Designing a minibinder against flagellar FliJ protein

The target is flagellar FliJ protein: MKDELKATLKRLERLAHIKQTYVSVAEANVKNAEGEVRQLETAETKIIGNIQNTQAEIAYLQTATGHDVQSGERYIRALELQRTLIRQSLEKANIHLEQRRKEWTEAMREQKIIEKVQERRLHQWERQDDAAGQKSQDEMSVGRFVRTRREN

The starting binder is: MKKKKYSPEEIESFLDFALDLLSKIIDKAYKKGLSESFPKSILEVIKILAKIIEAGSEVSEEEIKALQEGISELAVKAGGKSYREAKKEFKKKK

This is the structural model for those sequences.
Amino acid sequence: MKDELKATLKRLERLAHIKQTYVSVAEANVKNAEGEVRQLETAETKIIGNIQNTQAEIAYLQTATGHDVQSGERYIRALELQRTLIRQSLEKANIHLEQRRKEWTEAMREQKIIEKVQERRLHQWERQDDAAGQKSQDEMSVGRFVRTRREN
Amino acid sequence: MKKKKYSPEEIESFLDFALDLLSKIIDKAYKKGLSESFPKSILEVIKILAKIIEAGSEVSEEEIKALQEGISELAVKAGGKSYREAKKEFKKKK
């Protein structure tokens, strides 16, 4: 009876740790997806800057020197194509990020199931220990540290 | 065919195996930085496992099979291994 309940609490502690690690994985997946979105946004900003700089260069060459600007115009068209491809990737990355956030939210919402079961078994343990004339209090504190968060 | 009733020792051994395998699957995913979505069944496996741990010897064969199937699916997704291969790897204790 007492050994069986102790084994149950130990298994619940292991399950709580597994759940905490799962939540950490889900959080890391969100952070990775956010990083990909930021990387694509930064790449788009850089392309926009290159387009603006090339447009200014074309305007100068036409006005000050009279040189042909066809290579600059071809470069802008290439940059505009690159921007279009980045926007397509950004749309996909945002959909992926939304899916990762949904998964993380679901993981966080389910956290209390294990805590509820642990609380019920710890209470059962405390009642049995009180009836048996008080054994080690150290065994009672094992279940309590499981509720410590680990996502940080 | 009648429902099989598991002994407490058989259930405890199965629970310890399931916990070890699930822990390895999730720890591998965490360490390797797997960015693929986990199937929603991870939370279902955790729920089933909590229920079985609380029920003890009263667990049904259907619940045990559901847990085995859920764990096998996760092992395939996480490492491309079948439940049988994941069980073998776990027994090597490495």

All structures and binding effects here are computed rather than measured, so they may be mistaken.

Problem: Would you expect A50→Q, in the binder's second helix, to loosen its hold on the target?

Solution: No, the predicted hold tightens. Alanine only grazes target L15, whereas glutamine packs against target L15 and I114 and hydrogen-bonds to K19. The longer side chain probably fills spare room while offering the lysine a polar partner. This variant becomes the parent, the design on which further changes are made.

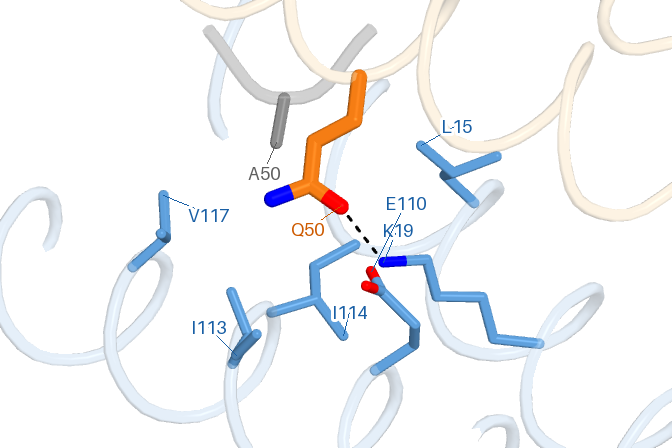
A50→Q, with the old side chain gray, the new one orange, and target residues including L15, K19 and I114 blue. The close-ups each come from a single predicted structure, whose polar contacts are dashed; a bond that most other predictions lack is treated as absent in the text.

Problem: Rank F38→K/I46→M, both in the second helix, against the parent: which is predicted to bind more strongly?

Solution: The variant comes out stronger in the prediction. Lysine gives up the phenylalanine's packing against target Y22 and V25. Methionine keeps contact with target K19 and trades L15 and I18 for Y22. Its flexible chain may suit that ring, but neither change can be credited alone. Both carry forward.

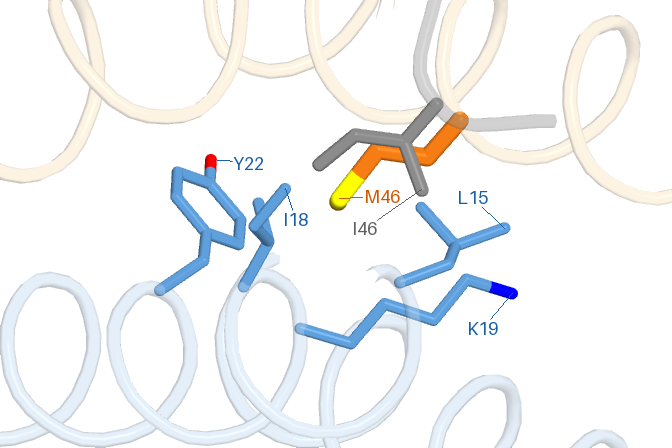
I46→M beside target L15, I18, K19 and Y22.

Problem: Would you keep or drop L34→A, in the loop between the binder's first two helices?

Solution: Either way; predicted binding hardly shifts. Leucine has no steady target partner in this parent, and alanine only brushes target N29 and N32, so there seems little to lose or gain. The parent stays.

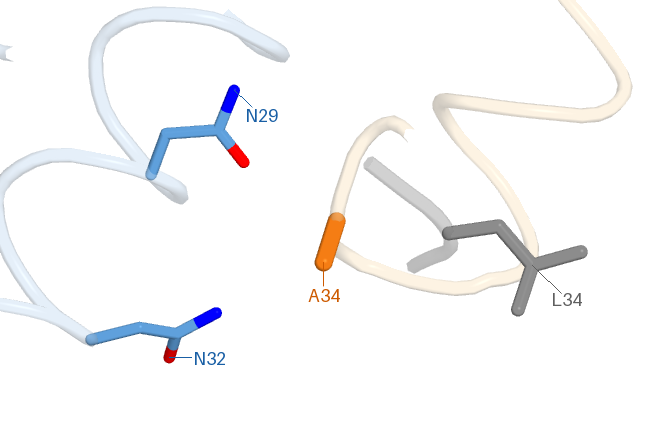
L34→A near target N29 and N32.

Problem: Suppose someone swaps in E36→T, early in the second helix. Would that be an upgrade?

Solution: No, the prediction is more of a wash. Glutamate makes no lasting contact, and threonine merely skims target Y22, V25 and N29. Binder P39 gains a backbone hydrogen bond to target Y22, without evident benefit. The change is not kept.

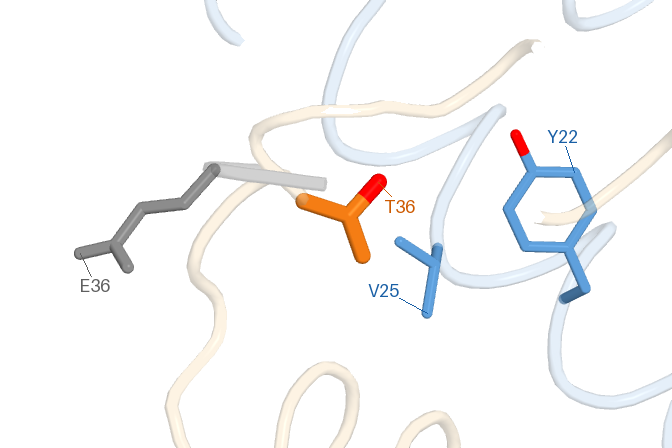
E36→T near target Y22 and V25.

Problem: Would P39→M, in the second helix, disrupt binding?

Solution: No, it enhances predicted binding. Proline rests against target E103. Methionine keeps that contact, adds packing with target Y22, V25 and A26, and makes a backbone hydrogen bond to Y22. Covering this largely nonpolar patch plausibly explains the gain, perhaps helped by a new backbone hydrogen bond from binder K32 to target N32. This is the new parent.

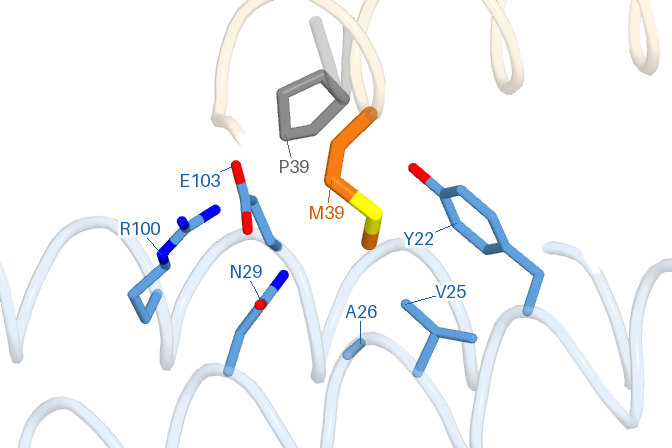
P39→M among target residues including Y22, V25, A26 and E103.

Problem: Is I26→D/E54→D, in the first and second helices respectively, predicted to bind more tightly than the parent?

Solution: No, far less tightly, and no reliable bound arrangement is predicted. In the parent, I26 lies against target T21, Y22 and V25, while binder E54 touches target V117 and makes a backbone hydrogen bond to R121. Burying a charge at position 26 is probably costly, though shortening residue 54 may also matter. Neither change is kept.

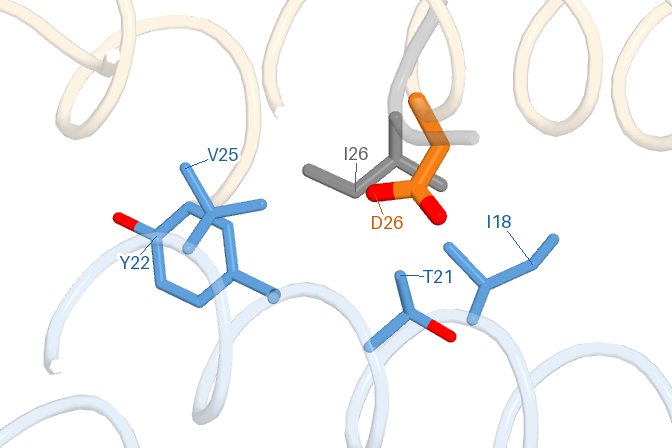
I26→D, laid onto the parent's pose, beside target I18, T21, Y22 and V25.

Problem: Would you expect L19→Y/E54→F, again one change in each helix, to loosen the hold?

Solution: Yes, the modelled hold loosens. Tyrosine retains leucine's contacts with target R11, R14 and L15, adding I18 and a hydrogen bond to the R11 backbone. Phenylalanine still meets target V117, but the bond to R121 is gone. That loss, or the strain of fitting bulky rings, may outweigh the added contacts. The parent stands.

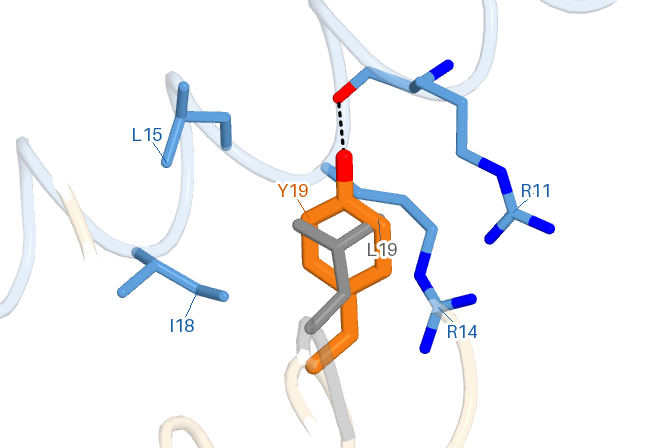
L19→Y beside target R11, R14, L15 and I18.

Problem: Rank D16→Y/E54→F against the parent: which has the stronger predicted binding?

Solution: The parent, by a wide margin; the variant has no trustworthy modelled placement. Binder D16, in the first helix, forms salt bridges with target R11 and R14 that neutral tyrosine cannot replace. That is a likely cost, although the change at position 54 could share the blame. Both are dropped.

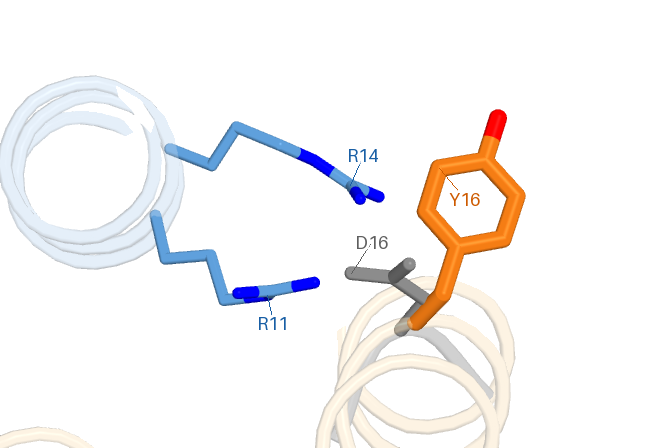
D16→Y, laid onto the parent's pose, beside target R11 and R14.

Problem: Would you keep or drop S35→Q/L43→S, which alters the loop and the second helix?

Solution: Drop it; predicted binding suffers. Position 35 loses only a faint contact with target R100. Binder L43 spans target Y22, E106 and E110, whereas serine reaches only Y22. The loop's backbone hydrogen bonds to target N29 and N32 also disappear. Lost packing is a plausible cause, but this pair cannot separate the two changes.

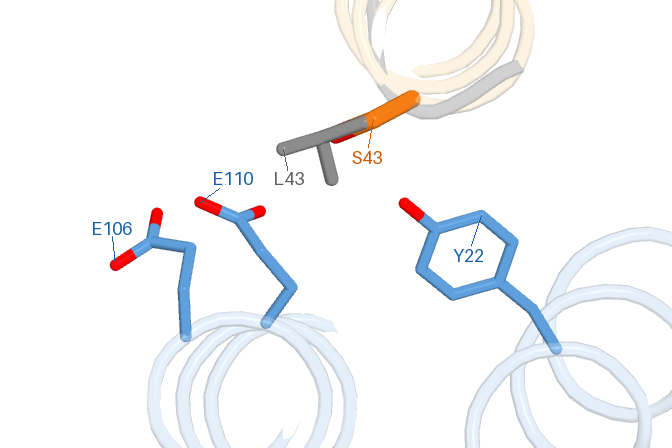
L43→S beside target Y22, E106 and E110.

Problem: Suppose someone swaps in I26→Q. Would that be an upgrade for binding?

Solution: No, it is a large predicted downgrade. Glutamine keeps contact with target T21 and Y22, exchanges V25 for I18, and hydrogen-bonds to the I18 backbone. Meanwhile, binder D16 loses its salt bridge to target R14. As with aspartate, a polar group seems poorly suited to this greasy patch, even when it finds a hydrogen bond. Isoleucine stays.

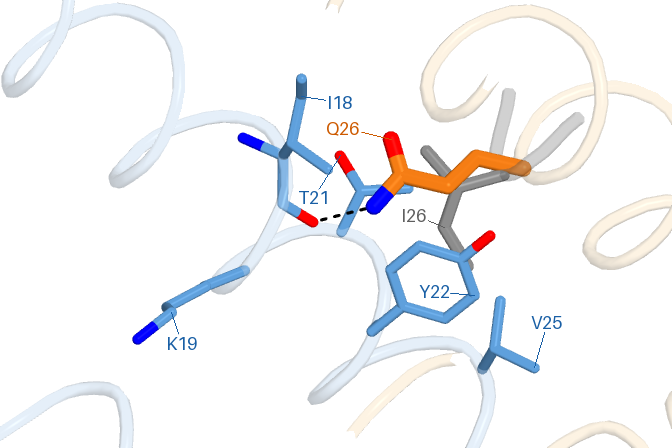
I26→Q among target residues including I18, T21, Y22 and V25.

Problem: Would L43→P disrupt binding to the target?

Solution: Yes, computed binding weakens. Like serine, proline holds on to target Y22 but loses E106 and E110, and the same loop hydrogen bonds vanish. Proline can also strain a helix, but the shared pattern suggests that leucine's reach matters. The parent is retained.

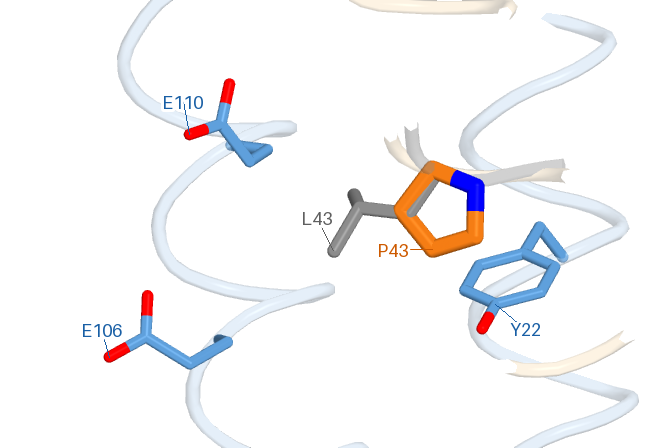
L43→P beside target Y22, E106 and E110.

Problem: Is the L19→Q variant predicted to bind more tightly than the parent?

Solution: No, far less tightly, and the modelled binder sits differently on the target. Leucine nestles against target R11, R14 and L15; glutamine instead packs against R14 and hydrogen-bonds to its side chain and backbone. A compact nonpolar residue probably fits best among the target's leucine and the hydrocarbon stems of its arginines. The change is dropped.

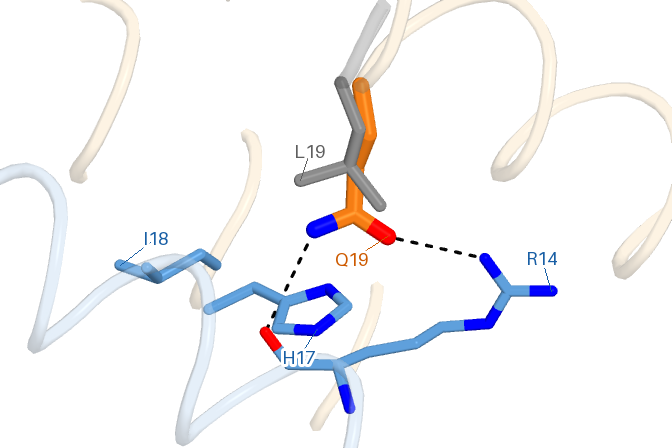
L19→Q, with the parent laid onto the new pose, beside target R14, H17 and I18.

Problem: Would you expect I26→L/K47→R, in the first and second helices, to loosen the hold?

Solution: No, the predicted hold is about the same. Leucine packs against target T21 and Y22, with I18 replacing V25. Arginine preserves lysine's salt bridges to target E106 and E110. Leucine shifts its packing much as glutamine does, which suggests that nonpolar character matters more at position 26 than the exact partners. The parent stays.

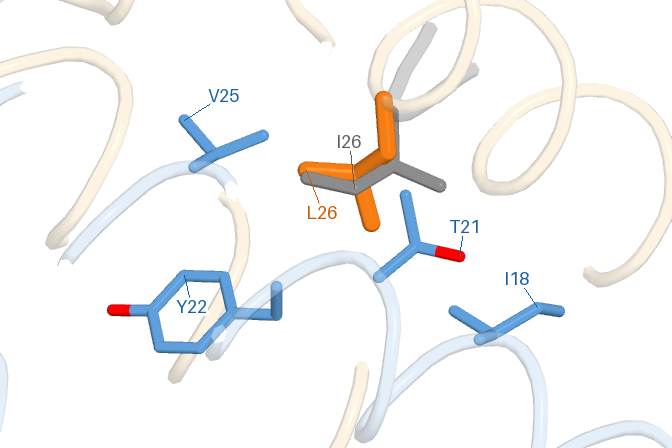
I26→L beside target I18, T21, Y22 and V25.

Problem: Rank D20→L, in the first helix, against the parent: which is expected to bind more strongly?

Solution: The parent is predicted to be far stronger, and the variant finds no dependable binding position. Aspartate forms a salt bridge with target R14, which leucine cannot make. This charge pair probably helps anchor the helix. Aspartate is retained.

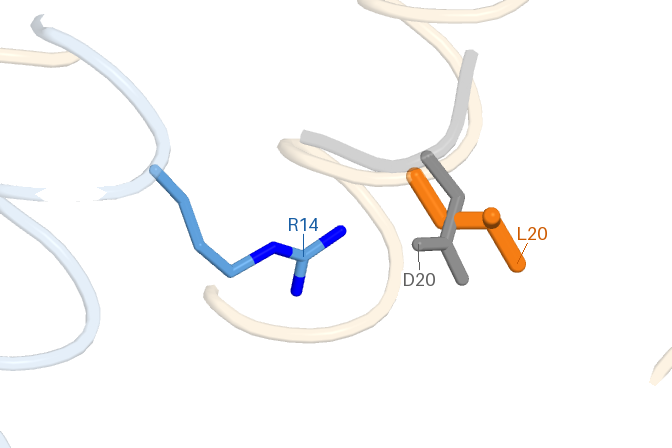
D20→L, laid onto the parent's pose, beside target R14.

Problem: Would you keep or drop D27→H, also in the first helix?

Solution: Either way; computed binding barely moves. Aspartate only grazes target T21, and histidine has no consistent partner, so the position appears peripheral. The parent stays.

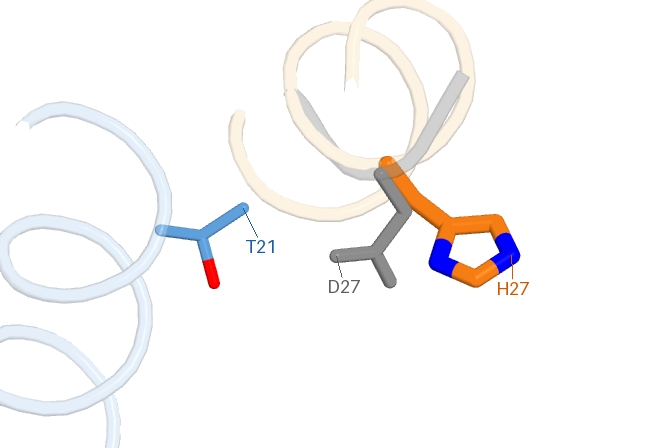
D27→H near target T21.

The best design overall carries F38→K/P39→M/I46→M/A50→Q and is predicted to bind far better than the start, with a confidently modelled interface.

Its sequence is: MKKKKYSPEEIESFLDFALDLLSKIIDKAYKKGLSESKMKSILEVMKILQKIIEAGSEVSEEEIKALQEGISELAVKAGGKSYREAKKEFKKKK

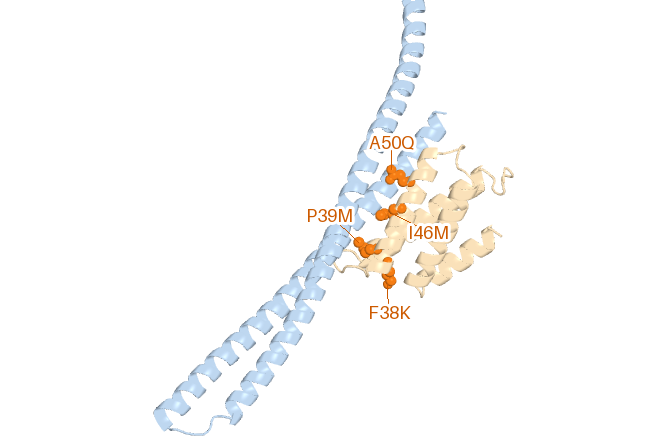
The final complex, with the target pale blue, the binder pale orange, and side chains that differ from the start as orange spheres.

On the binder's first helix, the predictions favor an acidic residue at position 20, and probably at 16, facing the target's R11 and R14 patch. They also favor aliphatic side chains: leucine at 19 against target L15, and isoleucine or leucine at 26 against target T21 and Y22.

On the second helix, they favor methionine at 39 and leucine at 43 around target Y22, and glutamine at 50 reaching target L15, K19 and I114. Binder M46 is supported only together with K38, and either lysine or arginine at 47 can pair with target E106 and E110.

The predictions argue against polar replacements at binder positions 19 and 26, removing the charge at 20, and short side chains at 43. Keeping binder E54 is prudent, though it is never changed alone. The changes tried singly at 27, 34 and 36, which have little target contact when tested, make little predicted difference.